# Reading an antibody interface on a TIGR04076 family protein

The target is a TIGR04076 family protein from Clostridia. Its site combines a helix bearing aromatic side chains with neighbouring strands and loops rich in acidic and small polar residues.

Target sequence: MGRKVKLTITESNCRSGFHKKGDEFIIDEDKTICPPMCVELWHYAYPYVWALINGAESDSSTGIKTRSNAVICPDEGRVRLLIEVIDE

Starting antibody Fv: VH: QVQLQESGPGLVKPSETLSLTCTVSGYSINKYDYLGWIRQPPGKGLEWIGSIINQRFTFYNPSLKTRVTISVDTSKNQFSLKLSSVTAADTAVYYCARERFFISAPLLLLYSTIGIWGQGTMVTVSS VL: QSALTQPPSASGSPGQSVTISCTGTSSDVRLLGVVSWYQQHPGKAPKLMIYEVSKRPSGVPDRFSGSKSGNTASLTVSGLQAEDEADYYCSSTAYPFIQVFGGGTKLTVL

Co-folded model of the target and the binder:
Amino acid sequence: MGRKVKLTITESNCRSGFHKKGDEFIIDEDKTICPPMCVELWHYAYPYVWALINGAESDSSTGIKTRSNAVICPDEGRVRLLIEVIDE
Amino acid sequence: QVQLQESGPGLVKPSETLSLTCTVSGYSINKYDYLGWIRQPPGKGLEWIGSIINQRFTFYNPSLKTRVTISVDTSKNQFSLKLSSVTAADTAVYYCARERFFISAPLLLLYSTIGIWGQGTMVTVSS
Amino acid sequence: QSALTQPPSASGSPGQSVTISCTGTSSDVRLLGVVSWYQQHPGKAPKLMIYEVSKRPSGVPDRFSGSKSGNTASLTVSGLQAEDEADYYCSSTAYPFIQVFGGGTKLTVL
Repeated sequence: MGRKVKLTITESNCRSGFHKKGDEFIIDEDKTICPPMCVELWHYAYPYVWALINGAESDSSTGIKTRSNAVICPDEGRVRLLIEVIDE
Repeated sequence: QVQLQESGPGLVKPSETLSLTCTVSGYSINKYDYLGWIRQPPGKGLEWIGSIINQRFTFYNPSLKTRVTISVDTSKNQFSLKLSSVTAADTAVYYCARERFFISAPLLLLYSTIGIWGQGTMVTVSS
Repeated sequence: QSALTQPPSASGSPGQSVTISCTGTSSDVRLLGVVSWYQQHPGKAPKLMIYEVSKRPSGVPDRFSGSKSGNTASLTVSGLQAEDEADYYCSSTAYPFIQVFGGGTKLTVL
């Protein structure tokens, strides 16, 4: 069974209205389908999605290692995204 | 205690293929392991050869990538290096390694560290 | 040559501090975003001493410290001891997963 990650929009002031706070998307290692997201946000998130799916740990500034990482969109950070490993 | 041990011929003829195996003990290789090879020519520095991630994604030093193959055999708890068309420049100590892969959350940067090294095995390329 | 440049040698007397530099090329600023340091005694495999610029793995004494300023990372060994005589390598990961080592610095304890 492949690893899954959940993407959650934690804050949104998106100019285009694509994303609302609380929107969720599931990325499944066994299903290689892009989520219906703003392409710029997805582009910035994808390297970290791939890393977490493939077993990376997120190493915080305090040294606490987690299986999650936050990303902000390139449009002045108007959208905030949390990427979390779920189910394995 | 996790240990890595390299094995393979210590002498390889020019133009032939260098083939090394790393035997893992103390745990079973799983799909999230990052496994790699590093070499060090006599009296010189460390050179990363390549890594295999999730038993399938390979990343190679660009200077070597046309000659390198790294693979995993989970049934034997081993992973291997093949380096084709060797020359005297490939004479080195070869280390197998287990890496950990991280995201630096404050910097949003991907990186890996090598926490476990094999003991190293000398391979000489000579006719 | 290497994208990470180290001085070939460094030296100090017991009890002193020595700093070893690791400089990246200006065209790859992200290469020095996350730096690790390895210690290698003769005939032995390297040992991880510092990761993520300044963090120490468990079991590494706090007299080993790391820092970064601009395009230069530094390893400082304070309270220098005879067993610190070794080769030291900086390392970074270039996108996507290319490991890069510096050329190494031989530290001599006088």

Everything said here about binding comes from computed structures and outcomes, not measurements. Antibody residues are marked HC (heavy chain) or LC (light chain) and numbered sequentially along each chain; unmarked residues are the target's. Each round modifies the baseline, the best design so far.

## The helix face and CDR-H3

Q: What does HC Phe57Tyr/Leu108Gln do?

A: Computed binding goes up, and the pair enters the baseline. In CDR-H3, HC Gln108 keeps leucine's contacts with Tyr48, while its amide adds hydrogen bonds to Asn69 and the Ala70 backbone. In CDR-H2, HC Tyr57 rests against Trp50 and Asn54 as phenylalanine does. The new bonds plausibly outweigh lost CDR-H3 contacts with Ala51 and Asp59, though neither change is tested alone.

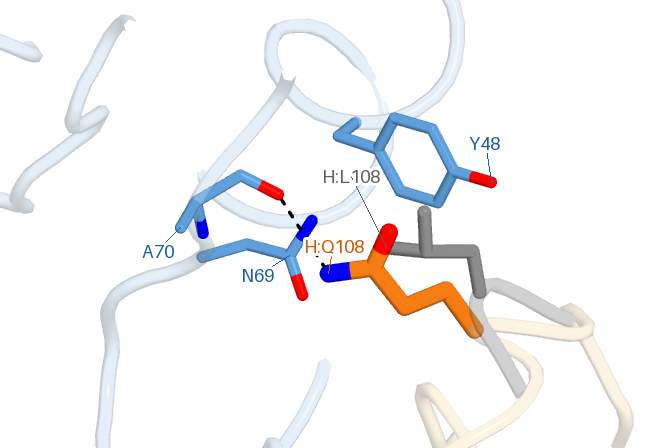
HC Leu108Gln is shown with the old side chain gray, the new one orange, and target Tyr48, Asn69 and Ala70 blue. These views use one predicted model apiece and draw its polar contacts as dashes; some don't hold up in repeat predictions, and the text doesn't count them.

Q: How does HC Phe102Tyr fare alongside LC Phe97Leu?

A: The pair is predicted to be harmless but no improvement, so the baseline stays. HC Tyr102 keeps the contact with Glu57 and also reaches Lys65, while the smaller LC Leu97 in CDR-L3 still meets Trp50. Gains elsewhere in CDR-H3 may be offset by HC Gln108 releasing Ala70.

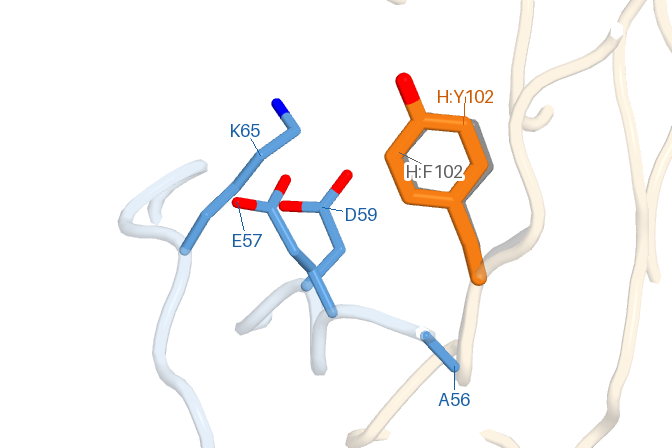
HC Phe102Tyr appears beside target Ala56, Glu57, Asp59 and Lys65.

Q: What follows from HC Tyr34Phe/Phe102Ser/Tyr111Arg?

A: Computed binding goes down, and the changes are dropped. No reliable complex emerges, so only the old contacts offer clues. HC Tyr34 in CDR-H1 bonds to the Asn54 backbone, which phenylalanine's ring cannot do. HC Phe102 lies against Glu57, and HC Tyr111 only grazes Asp59. Any of the changes could be responsible.

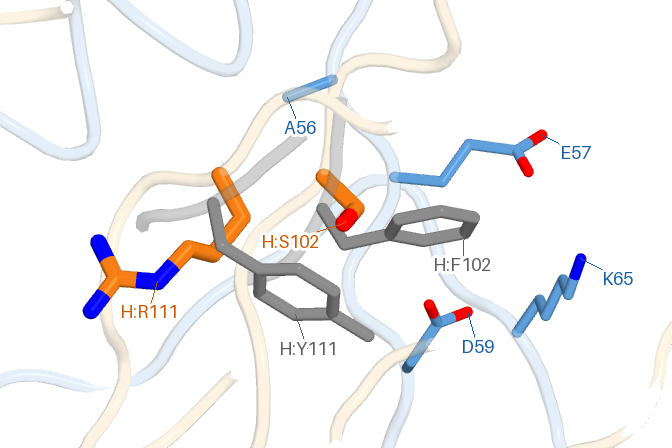
HC Phe102Ser/Tyr111Arg is drawn with target Ala56, Glu57, Asp59 and Lys65.

Q: And HC Tyr57Phe/Leu110Met?

A: This round is predicted to be harmful and is set aside. In the baseline, HC Tyr57 covers Trp50 and Asn54, and HC Leu110 leans on Tyr48. The variant cannot be placed on the target with confidence, so its contacts supply no explanation.

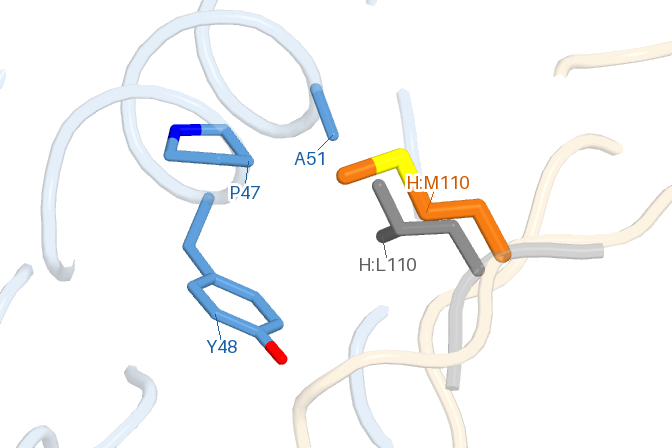
HC Leu110Met is shown near target Pro47, Tyr48 and Ala51.

## The light-chain edge and the Trp50 patch

Q: What is the effect of LC Tyr51Leu/Glu52Pro?

A: Computed binding goes down, leaving the baseline in place. Proline removes a negative charge in CDR-L2 close to Asp59, which looks attractive. However, the framework residue LC Tyr51 brushes Asp59 and Lys65, whereas leucine makes no lasting contact, and HC Gln108 loses its bond to Asn69. Proline's restricted backbone may also distort the loop.

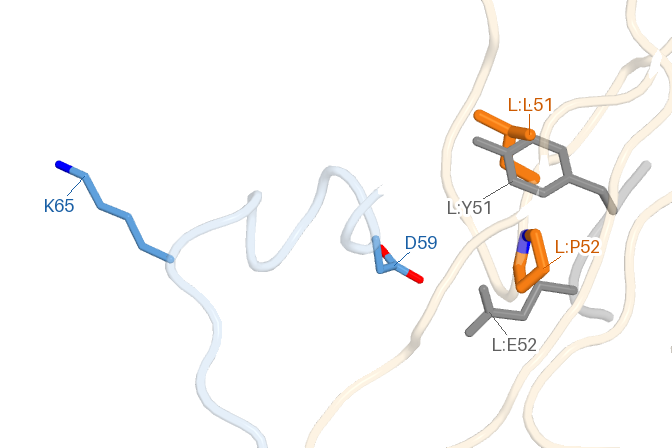
LC Tyr51Leu/Glu52Pro appears with target Asp59 and Lys65.

Q: What if HC Tyr57Phe comes with LC Tyr51Lys?

A: Computed binding holds about level, and neither change is kept. Either ring at HC 57 contacts Trp50 and Asn54. LC Lys51 brings a like charge near Lys65, HC Gln108 loses some contacts, and the CDR-H3 tip gains others. The hydroxyl of HC Tyr57 thus seems dispensable, which casts suspicion on HC Leu110Met in the earlier pairing.

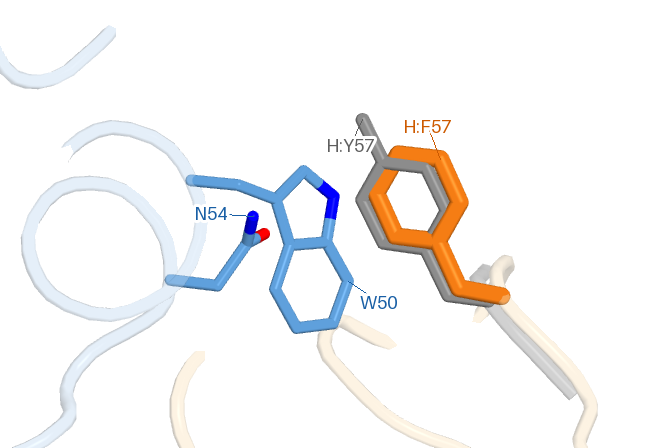
HC Tyr57Phe is drawn beside target Trp50 and Asn54.

Q: How does HC Phe101Trp perform alone?

A: It is predicted to be harmful, so phenylalanine stays. HC Phe101 nestles against Trp50, Ala51 and Ala56. Tryptophan preserves the backbone hydrogen bond to Glu57 but loses that packing, suggesting that its larger ring does not fit.

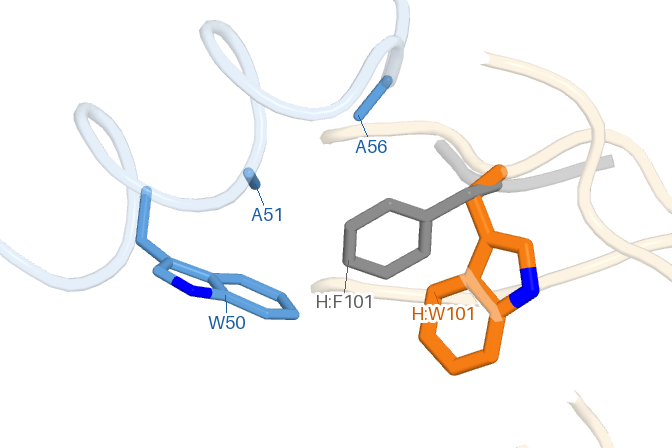
HC Phe101Trp is shown with target Trp50, Ala51 and Ala56.

## Around target Glu29 and Asn54

Q: What happens with HC Tyr32Arg?

A: The change is predicted to be helpful and joins the baseline. Tyrosine at this CDR-H1 position touches Arg3, Asn54 and Gly55. Arginine gives up Asn54 but forms a salt bridge with Glu29 and a hydrogen bond to the Ile53 backbone. These apparently outweigh the nearby positive charge of Arg3 and a lost backbone bond between HC Ile103 and Asp59.

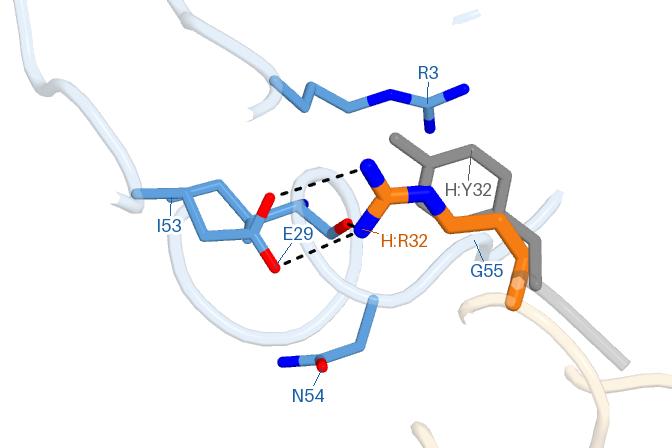
HC Tyr32Arg appears among target Arg3, Glu29, Ile53, Asn54 and Gly55.

Q: What does HC Asn54Gln do?

A: Computed binding goes down, and asparagine is retained. From CDR-H2, HC Asn54 hydrogen-bonds to Glu29 and to the target's own Asn54. Glutamine still touches target Asn54 but bonds only to Glu29. Its extra methylene probably carries the amide out of position.

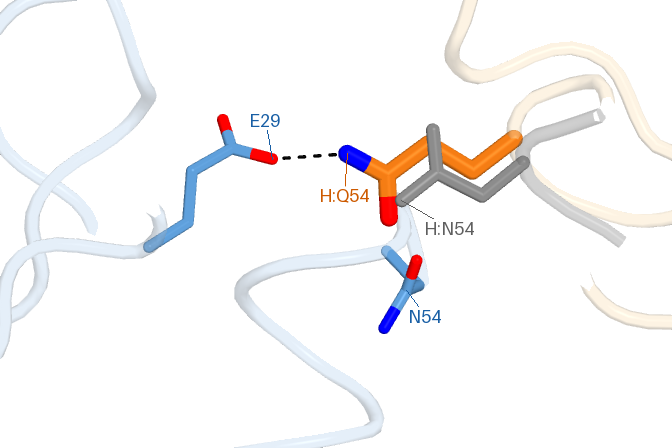
HC Asn54Gln is drawn with target Glu29 and Asn54.

## The CDR-H3 tip and its surroundings

Q: How does HC Pro106Glu fare with LC Phe97Val?

A: Together they are predicted to be helpful, and both carry forward. HC Pro106 has no stable contact in the baseline, whereas glutamate lies against Ser60 and Ser61 and bonds to the backbone and side chain of Ser61. HC Ile103 also recovers its bond to Asp59. LC Val97 lets go of Trp50, so glutamate is the likelier contributor, although it is not isolated.

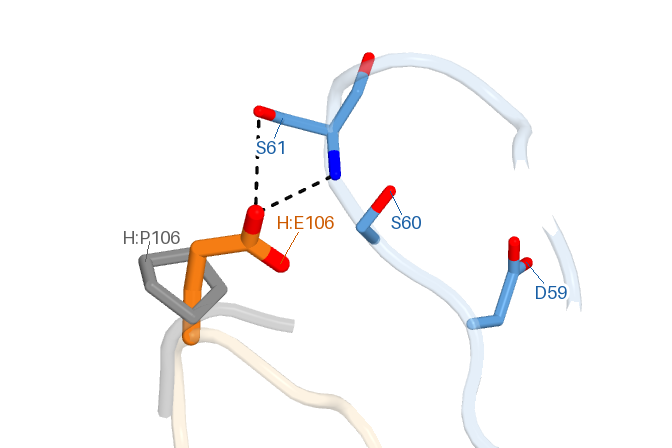
HC Pro106Glu is shown beside target Asp59, Ser60 and Ser61.

Q: What comes of HC Ser104His/Ala105Pro/Leu110Ile?

A: Computed binding goes up, making this the baseline. HC Pro105 trades alanine's backbone bond to Asp59 for broader packing along Ser58, Asp59 and Ser60. HC Ile110 adds Pro47 to leucine's contacts with Tyr48 and Ala51, while HC His104, like serine, only skims the target. A closer fit on strand and helix may explain the shared gain.

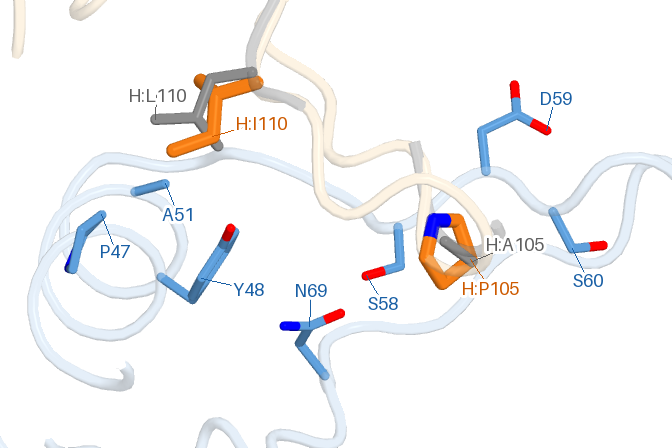
HC Ala105Pro/Leu110Ile appears with target Pro47, Tyr48, Ala51, Ser58, Asp59 and Ser60.

Q: What about HC Glu106Tyr with LC Lys55Asn?

A: Computed binding goes down sharply, and the pair is discarded. Tyrosine loses glutamate's hold on Ser60 and Ser61. In CDR-L2, the shorter, neutral asparagine forfeits lysine's salt bridge to Asp59 and its bond to the Ser60 backbone. Both chains loosen on the same stretch, which may account for the size of the drop.

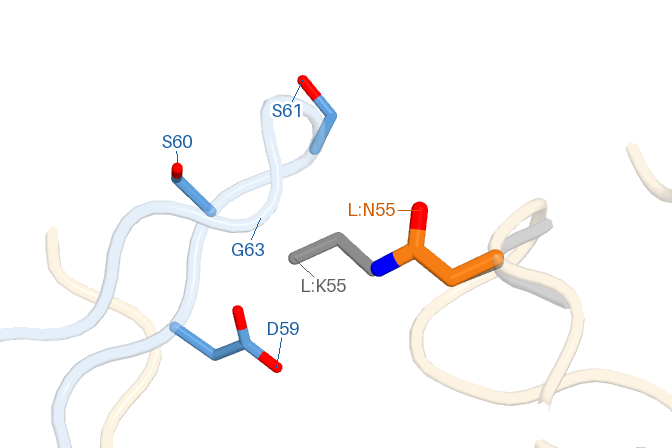
LC Lys55Asn is drawn near target Asp59, Ser60, Ser61 and Gly63.

Q: Where does HC Ile53Thr/His104Leu lead?

A: It is predicted to be very harmful, and the baseline stands. HC Thr53 keeps isoleucine's contact with Asn54 and adds a bond to its backbone, while HC 104 remains marginal as leucine. Nearby, HC Phe102 and HC Ile103 lose contacts with Asp59, and HC Pro105 exchanges Ser58 for Asn69. CDR-H3 may shift, but the changed residues' own contacts do not explain so large a loss.

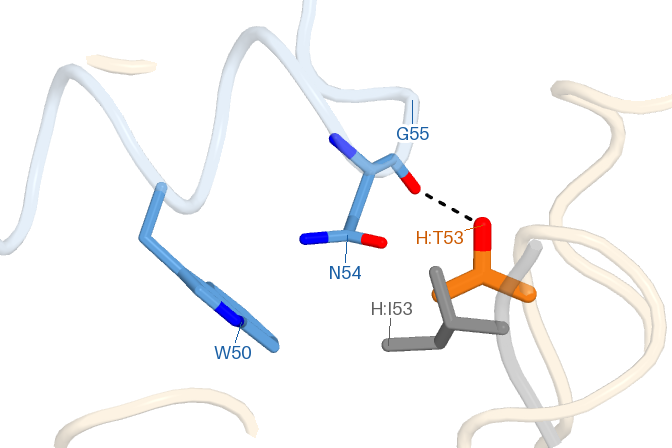
HC Ile53Thr is shown with target Trp50, Asn54 and Gly55.

Q: What results from HC Phe102Met/Gly115Asp plus LC Val97Phe?

A: This combination is predicted to be helpful and is adopted. LC Phe97 restores aromatic packing against Trp50, which valine hardly reaches. HC Met102 keeps contact with Asp59 but not Glu57, and HC 115 has no persistent contact before or after. Elsewhere, HC Phe101 extends to Asn54 and Gly55, while HC Arg100 loses its salt bridge to Glu57. No single change can claim the gain.

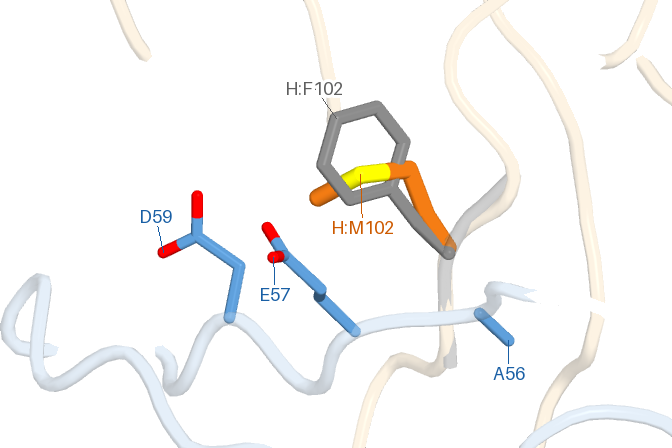
HC Phe102Met appears beside target Ala56, Glu57 and Asp59.

Q: How does HC Pro105Lys do with LC Lys55Ser?

A: Computed binding goes down, so neither is kept. HC Lys105 retains proline's packing and adds hydrogen bonds to Thr66 and the Asp59 backbone. LC Ser55, however, loses lysine's grip on Asp59, Ser60 and Ser61, and LC Tyr51 stops bonding to Asp59. The light-chain losses probably outweigh the new bonds.

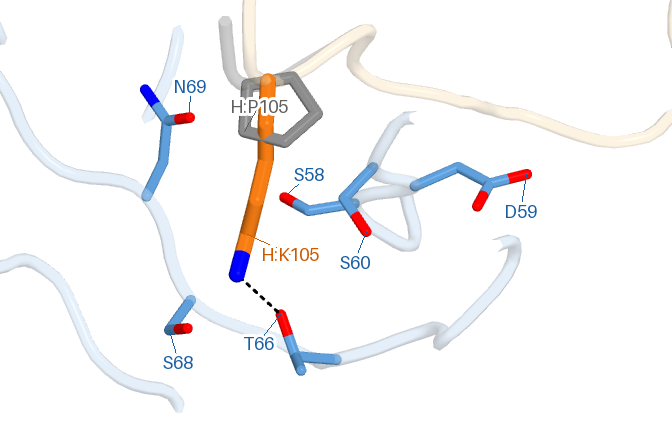
HC Pro105Lys is drawn with target Ser58, Asp59, Ser60 and Thr66.

Q: What is the effect of HC Met102Phe/Pro105Ala/Glu106Pro?

A: Returning to these starting residues is predicted to be strongly harmful, and the baseline is unchanged. HC Phe102 touches Lys65 instead of Asp59. HC Ala105 regains a backbone bond to Asp59 but sheds proline's packing. HC Pro106 still meets Ser60 and Ser61, yet lacks glutamate's hydrogen bonds. The result suggests that these positions matter as a group.

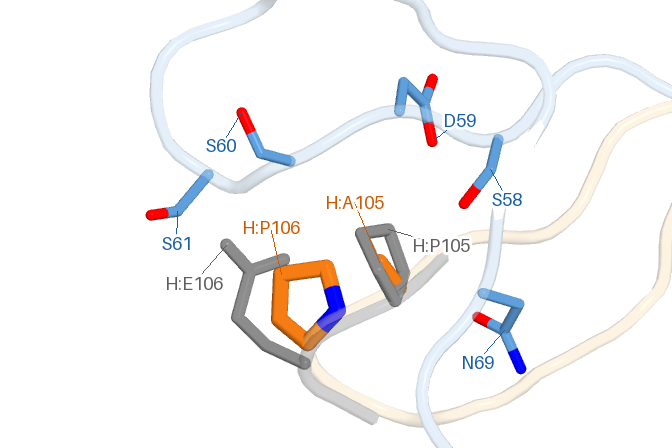
HC Pro105Ala/Glu106Pro is shown near target Ser58, Asp59, Ser60 and Ser61.

## The whole interface

The best design is the baseline formed by adding HC Phe102Met/Gly115Asp and LC Val97Phe, and its predicted binding is far better than the start's. Altogether it carries HC Tyr32Arg/Phe57Tyr/Phe102Met/Ser104His/Ala105Pro/Pro106Glu/Leu108Gln/Leu110Ile/Gly115Asp, with the light chain back at its original sequence.

Final sequence: VH: QVQLQESGPGLVKPSETLSLTCTVSGYSINKRDYLGWIRQPPGKGLEWIGSIINQRYTFYNPSLKTRVTISVDTSKNQFSLKLSSVTAADTAVYYCARERFMIHPELQLIYSTIDIWGQGTMVTVSS VL: QSALTQPPSASGSPGQSVTISCTGTSSDVRLLGVVSWYQQHPGKAPKLMIYEVSKRPSGVPDRFSGSKSGNTASLTVSGLQAEDEADYYCSSTAYPFIQVFGGGTKLTVL

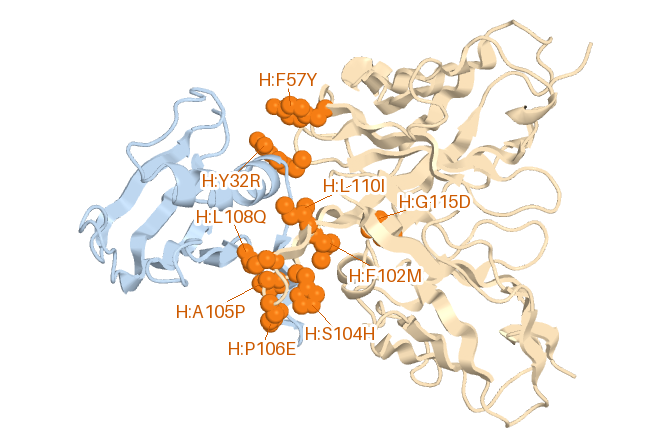
The final complex shows the target in pale blue and the binder in pale orange, with side chains that differ from the start as orange spheres.

On the target's helix, the predictions favor well-fitted hydrophobic side chains: phenylalanine at HC 101, isoleucine at HC 103 and HC 110, and rings at HC 57, HC 59 and LC 97 around Trp50. Along the strand, HC Phe101 and HC Ile103 supply backbone pairing, and HC Pro105 adds close packing.

Around this core, they favor polar groups with suitable reach: HC Arg32 and HC Asn54 toward Glu29, HC Gln108 toward Asn69, HC Glu106 toward Ser61, and a positive LC Lys55 toward Asp59. Only the preferences at HC 32, HC 54 and HC 101 rest on single changes; the others are inferred from combinations or modelled contacts.

The predictions argue against tryptophan at HC 101, the longer amide at HC 54, and combinations that remove LC Lys55 or HC Glu106. They also discourage judging a change by one added hydrogen bond or one relieved repulsion, since neighbouring contacts can be lost in the same step.